# A nanobody against a fungal RlpA-like protein

The target was an RlpA-like double-psi beta-barrel domain-containing protein from Agaricomycetes. Its binding site was rich in glycine, alanine and cysteine, with larger hydrophobic and polar residues among them.

Target sequence: MVFYLNQSVLPCLALSFGMVKALTGEATWYTPNGGLGACGAPLQNFEHIVALSSDQYAKGSTCGRRVQVYYKEKSVVATVGDLCPGCGPNSLDLTSSAFEKLTSLDDGRILVTWHYA

Starting nanobody: EVQLVESGGGVVQPGRSLRLSCAASGFTIDDYSMHWVRQAPGKGLEWIGNIFETGNLMYNPSLKSLVTISRDDSTNTLYLQMNSLRAEDTAIYYCARLEYSDTVRYYWGKGTLVTVSS

Predicted starting complex, target first:
């Protein structure tokens, strides 16, 4: 490397490519039950949908993007389809079907890491 | 001036396929989430599906096996492919552009009538 951690600019490694700098936040779950999401589509509980905190929703600019969410050894991919105005920074409200890929609904609120996919 | 003009409607026999078009003007179609919605006689609006700015798709689960949404950015046109049409698919079909995020609002097209009749 002429640079440090990775690619040129930095090599090796200044940034393993900005790859996938994970965000940390809480995940909860909800059941939209066909209700209209902030991104304009009715949302069903069996779809893997995420409602983002306002900071990540960014006035709808993230609608339709995917997120990969990790909890322990489990993960799930969900599509941004909604806004969670009551969520704290970097926090996620997942449809019940998406949350169940990570853990039991009874756990209610868990700490996750996630990134845009 | 923003306009959405649907076309391709008409009378079609059950079991056939039909492709509807929505020509957009006054904006670039891949800058917005674009939706298809229909209204059958005497019924409320039924959402069919959408294509996000990202190209990702969502569909009404009850229709997802029968419909495909696409867009052609070079012609600024949204499409709805419908297969295996049934009498209950008779409706006015609208394309719609999602307006900005604080409340869900749509800019609606004029609609095109599809009649499925033997």
């Amino acid at each position: 490397m002429v640079f440090y951690l990775n690619q040129s600019v930095l090599p090796c490694l200044a940034l393993s490519f900005g790859m996938v700098k994970a965000l940390t936040g809480e995940a909860t779950w909800y059941t939209p039950n066909g209700g209209l999401g902030a991104c304009g589509a009715p949302l069903q509980n069996f779809e893997h949908i995420v409602a983002l905190s306002s900071d990540q929703y960014a006035k709808g600019s993230t609608c339709g993007r995917r997120v990969q969410v990790y909890y322990k050894e489990k993960s799930v991919v969900a599509t941004v389809g909604d806004l969670c105005p009551g969520c704290g920074p970097n926090s996620l409200d997942l449809t019940s079907s998406a949350f169940e890929k990570l853990t039991s609904l009874d756990d209610g609120r868990i700490l996750v890491t996630w990134h845009y996919a | 001036e923003v306009q959405l003009v649907e076309s391709g409607g008409g009378v079609v026999q059950p079991g056939r396929s039909l492709r509807l078009s929505c020509a957009a003007s006054g904006f670039t179609i891949d800058d917005y989430s674009m939706h298809w919605v229909r209204q059958a006689p005497g019924k409320g609006l039924e959402w069919i599906g959408n294509i996000f700015e990202t190209g990702n798709l969502m569909y009404n689960p009850s229709l997802k096996s029968l419909v495909t949404i696409s867009r052609d950015d070079s012609t600024n046109t949204l499409y709805l492919q419908m297969n295996s049409l049934r009498a209950e698919d008779t409706a006015i079909y609208y394309c719609a552009r999602l307006e900005y995020s604080d409340t869900v609002r749509y800019y609606w097209g004029k609609g095109t009538l599809v009649t499925v009749s033997s």

All structures and binding outcomes described here were predicted by a model, and none was measured. Numbering runs sequentially along each chain and follows no antibody scheme. Each round edited the running best, and edits were carried forward only where stated.

## The CDR2 and CDR3 contacts

Round 1 combined N56E and Y100W. In the binder, N56 of CDR2 had hydrogen-bonded to the backbone of target G64, while Y100 of CDR3 had grazed target K59. With both edits made, the nanobody was predicted to bind worse, and it could not be placed with confidence. Glutamate cannot donate a hydrogen bond as asparagine does, although the larger tryptophan may also have been responsible.

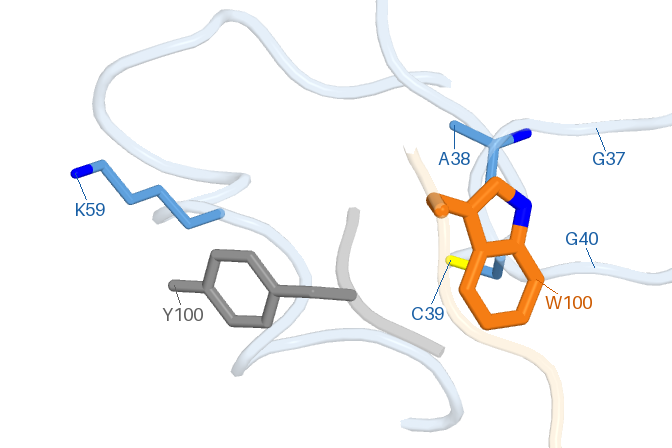
Y100W overlaid on the earlier pose near target C39, G40 and K59, with the old side chain gray, the new one orange and target residues blue. Each close-up shows one of several predicted models, with close polar atoms joined by dashes; a bond that most other predictions lack is treated as absent in the text.

Round 2 introduced T54Y in CDR2, where threonine had also hydrogen-bonded to the backbone of target G64. Following this edit, predicted binding was enhanced, and the variant became the running best. Y54 bonded to the backbone of target S61 and lay against G64 and R65. Its longer reach and broad ring probably outweighed two lost contacts, binder F52 with target C39 and binder L98 with target G40.

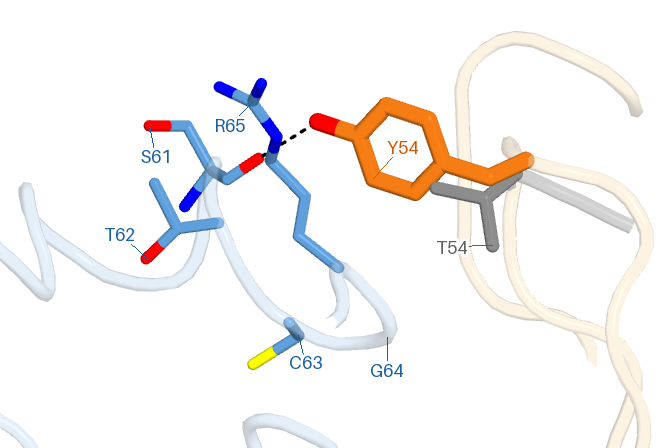
T54Y beside target residues S61 through R65.

Round 3 paired S101D with D102T in CDR3. S101 had shared a backbone-to-backbone hydrogen bond with target K59, and D102 had rested on target L83. The model expected binding to fall. Neither new residue kept a steady contact, and binder Y54 left target G64, although binder L98 regained target G40. The loop may have shifted, but neither edit could be blamed individually.

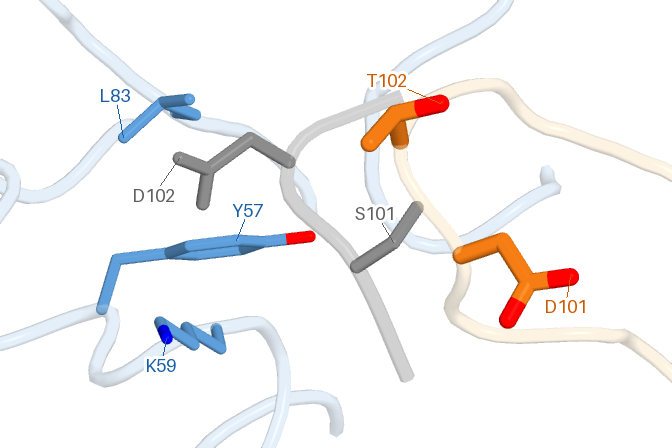
S101D and D102T with target Y57, K59 and L83.

## Around the target's glycines

Round 4 made Y106Q in CDR3, replacing a tyrosine hydrogen-bonded to the backbone of target G40. The edit strongly disfavored predicted binding, and no reliable pose emerged. Glutamine can also form hydrogen bonds, which suggested that the ring's shape or reach mattered.

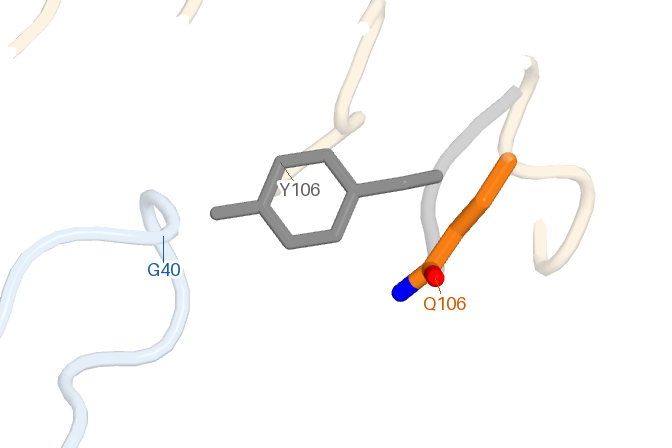
Y106Q overlaid on the earlier pose beside target G40.

Round 5 joined Y54F to Y100W. Binder Y54 had bonded to target S61 and touched G64 and R65, while binder Y100 now lay against target G60 and S61. With these edits, the nanobody was expected to bind far worse, and its placement was uncertain. Both removed a hydroxyl, including the one bonded to S61, but extra bulk at position 100 was another possible cause.

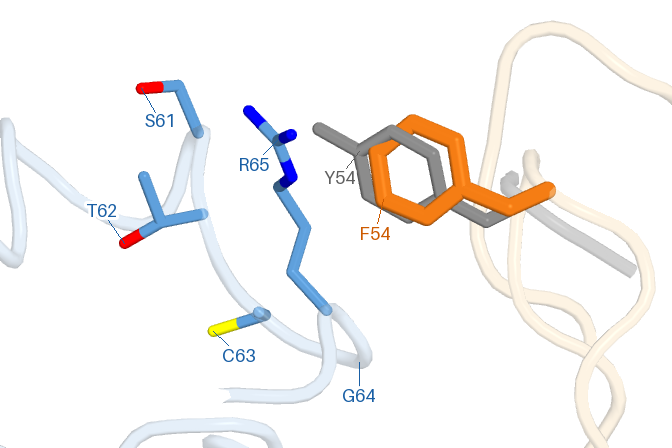
Y54F beside target S61, G64 and R65.

Round 6 tested S33I in CDR1 with Y106V. The serine had only brushed target C39, and the tyrosine had bonded to target G40. Modelled binding was greatly reduced, leaving no dependable contacts to inspect. Loss of the ring at 106 was a plausible reason, though isoleucine might also have crowded the interface.

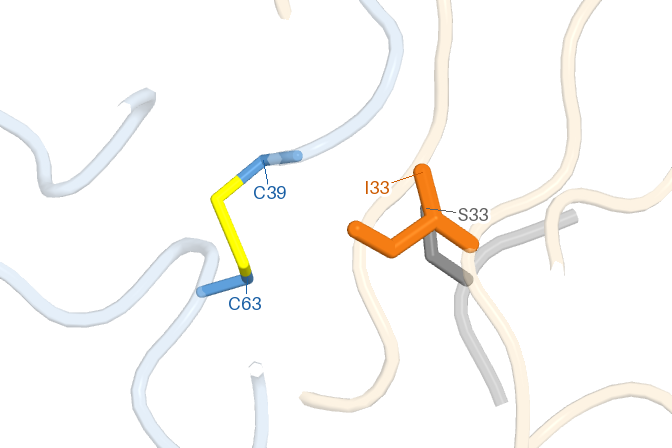
S33I near target C39 and C63.

Round 7 made Y54K and Y106D, replacing the tyrosines bonded to the backbones of target S61 and G40. For this pair, the model expected binding to fall sharply and found no convincing arrangement. Charged groups are costly to strip of water, and either might have been a poor substitute for a ring lying against glycine.

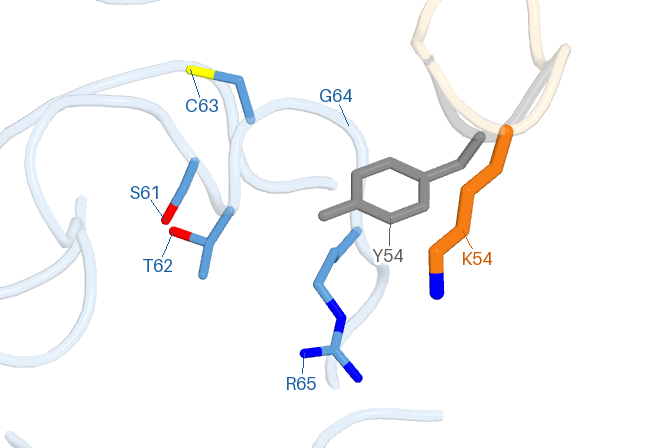
Y54K overlaid on the earlier pose near target S61, G64 and R65.

## Along CDR3 and the edge of CDR2

Round 8 tested S101V, at the residue whose backbone had bonded to that of target K59. The edit heavily disfavored binding in the model, and the pose became unreliable. Valine retains the same backbone groups, so its branched, nonpolar side chain may have acted by changing the loop's shape.

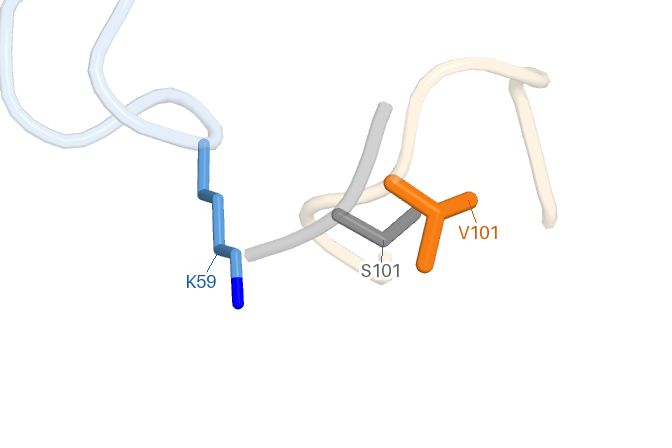
S101V beside target K59.

Round 9 combined N50H in CDR2 with Y100F. The asparagine had made glancing contact with target A41, and the tyrosine had covered target G60 and S61. Once both were changed, the nanobody was predicted to bind far worse and had no well-defined placement. Either the bulkier histidine or the missing hydroxyl could have accounted for this.

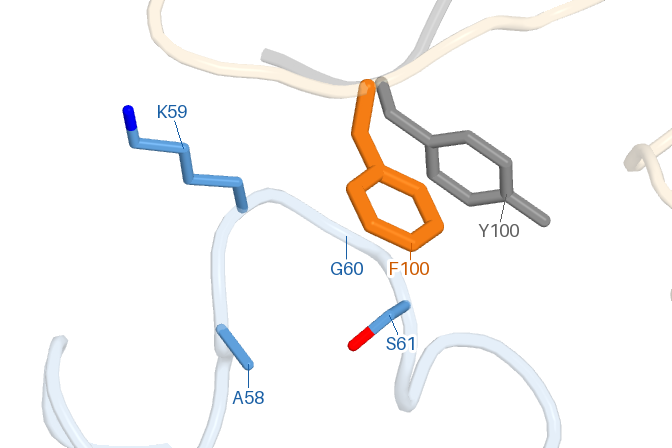
Y100F overlaid on the earlier pose beside target A58 through S61.

Round 10 introduced V104T in CDR3, where valine had nestled against target L36, A38 and G40. Following the edit, computed binding was much reduced, with no trustworthy pose. Threonine is close to valine in shape but trades a methyl for a hydroxyl, so this patch probably preferred a nonpolar partner.

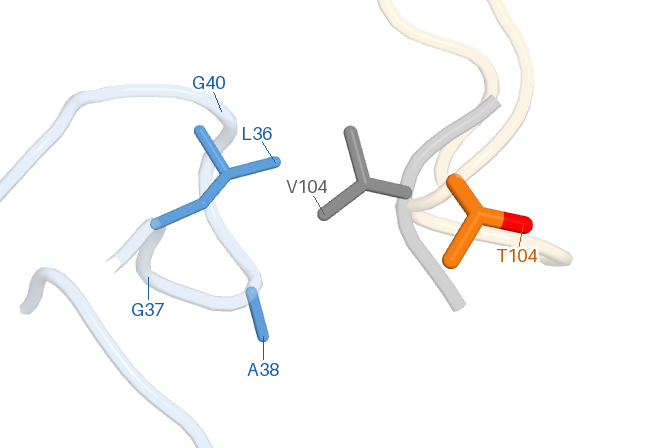
V104T overlaid on the earlier pose near target L36, A38 and G40.

Round 11 coupled the reversion Y54T with D102T. The tyrosine had engaged target S61, G64 and R65, and the aspartate had touched target L83. The model expected a steep fall in binding and could not settle on a complex. Undoing round 2 probably contributed, and D102T may have added to the loss.

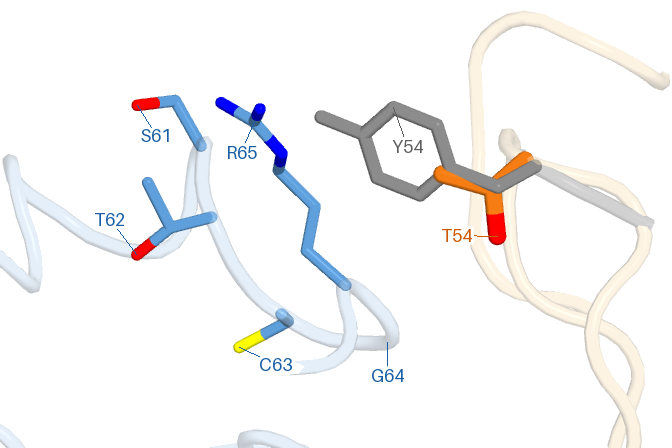
Y54T beside target residues S61 through R65.

Round 12 made N50Y alone, at the asparagine that had skimmed target A41. This edit strongly disfavored predicted binding, and the nanobody's position was left in doubt. Together with round 9, it suggested that there was little room for a ring here, however light the original contact.

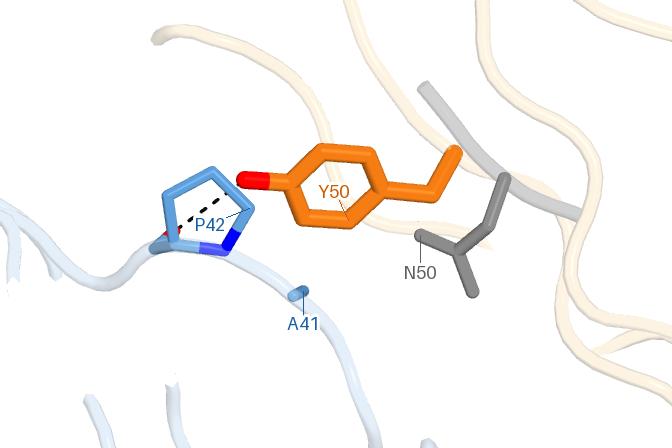
N50Y near target A41 and P42.

## Backbone contacts and hydrophobic patches

Round 13 brought together S101D and Y106F. The serine had bonded through its backbone to target K59, and the tyrosine to the backbone of target G40. With both edits, the nanobody was predicted to bind far better, and it became the running best. D101 kept the backbone bond, while F106 rested against G40 without a hydrogen bond.

The hydroxyl at 106 thus appeared dispensable when the ring remained, perhaps because glycine leaves its backbone open to a flat side chain. Aspartate may have steadied the loop or complemented the charge of target K59, although no salt bridge was seen. Neither edit was tested alone, so the credit could not be divided.

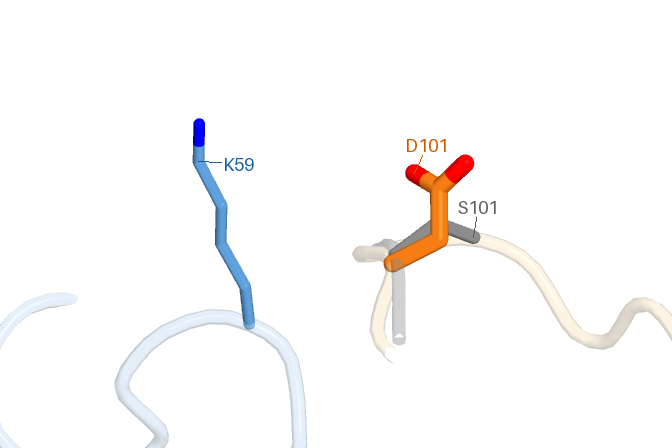
S101D beside target K59.

Round 14 paired N56G with the reversion D101S, at residues bonded to the backbones of target G64 and K59, respectively. Following these edits, predicted binding was greatly reduced. Neither new residue held a stable contact, and binder M58, Y100 and D102 lost target I49, S61 and L83, respectively. Both loops seemed to loosen, possibly through glycine's flexibility and missing amide, the loss of aspartate, or both.

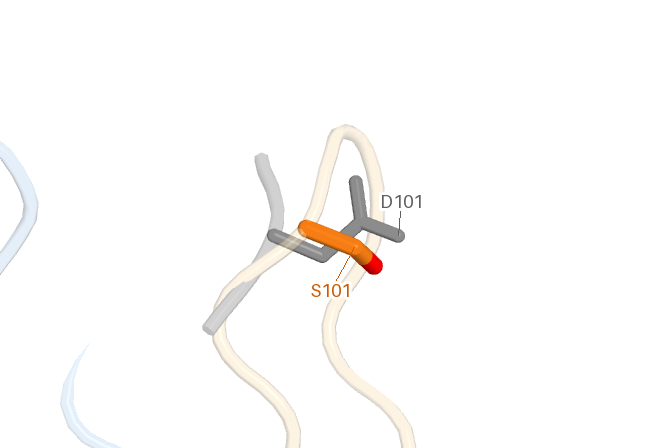
D101S with the old binder overlaid on the new pose and no target residue close enough to draw.

Round 15 tested V104Y, replacing the valine set against target L36 and A38. The model expected binding to fall steeply and gave no credible pose. Tyrosine was probably too large, which, together with round 10, pointed to a patch selective for both size and nonpolar character.

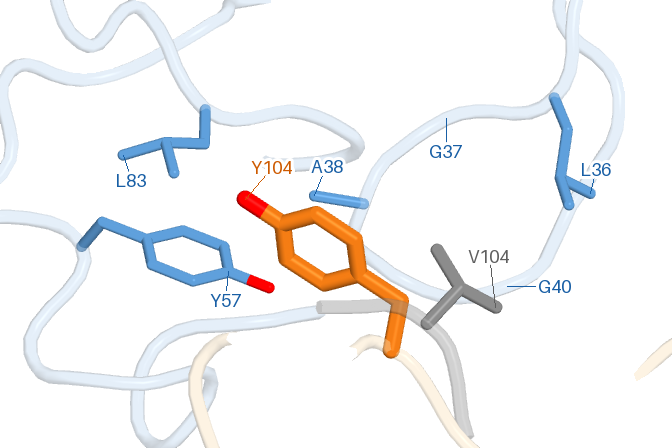
V104Y with target L36, A38, Y57 and L83.

Round 16 combined M58H in CDR2 with F106Q. Methionine had lain against target A41 and I49, and phenylalanine against target G40. The pair strongly disfavored modelled binding, and no secure placement was found. Both edits made nonpolar contacts more polar, and since glutamine at 106 had already fared badly alone, the effect of histidine remained unclear.

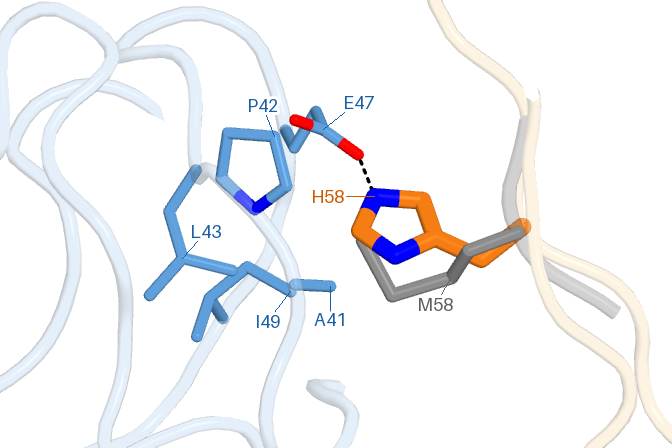
M58H near target A41, L43 and I49.

## The interface as a whole

The best design overall came from round 13 and carried T54Y, S101D and Y106F. It was predicted to bind far better than the starting nanobody, with moderate confidence in the modelled interface.

Final sequence: EVQLVESGGGVVQPGRSLRLSCAASGFTIDDYSMHWVRQAPGKGLEWIGNIFEYGNLMYNPSLKSLVTISRDDSTNTLYLQMNSLRAEDTAIYYCARLEYDDTVRFYWGKGTLVTVSS

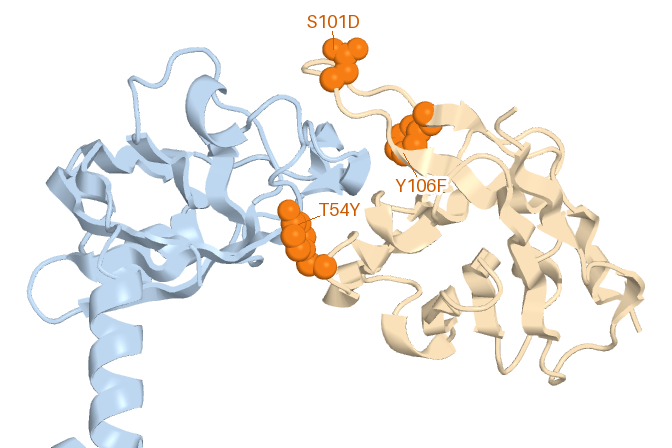
The final complex, with the target pale blue, the binder pale orange and the side chains from T54Y, S101D and Y106F as orange spheres.

The predictions favored aromatic rings against the target's glycine-rich segments: binder Y54 at target G64 and R65, Y100 at G60 and S61, and F106 at G40. Hydrogen bonds went to the target's backbone, from binder Y54 to S61, N56 to G64 and the main chain of D101 to K59. Aspartate at 101 was favored in company with F106 and with D102 left against target L83. Compact, nonpolar V104 suited target L36 and A38, while binder M58 covered target A41 and I49. Binder H35, W47, F52, P61 and L98 supplied further packing but were never varied.

Single edits argued against glutamine at binder position 106, valine at 101, a polar or bulky residue at 104, and a large ring at 50. Changes at 33, 56, 58, 100 and 102 were disfavored only in pairs, so the predictions supported keeping those residues with less certainty.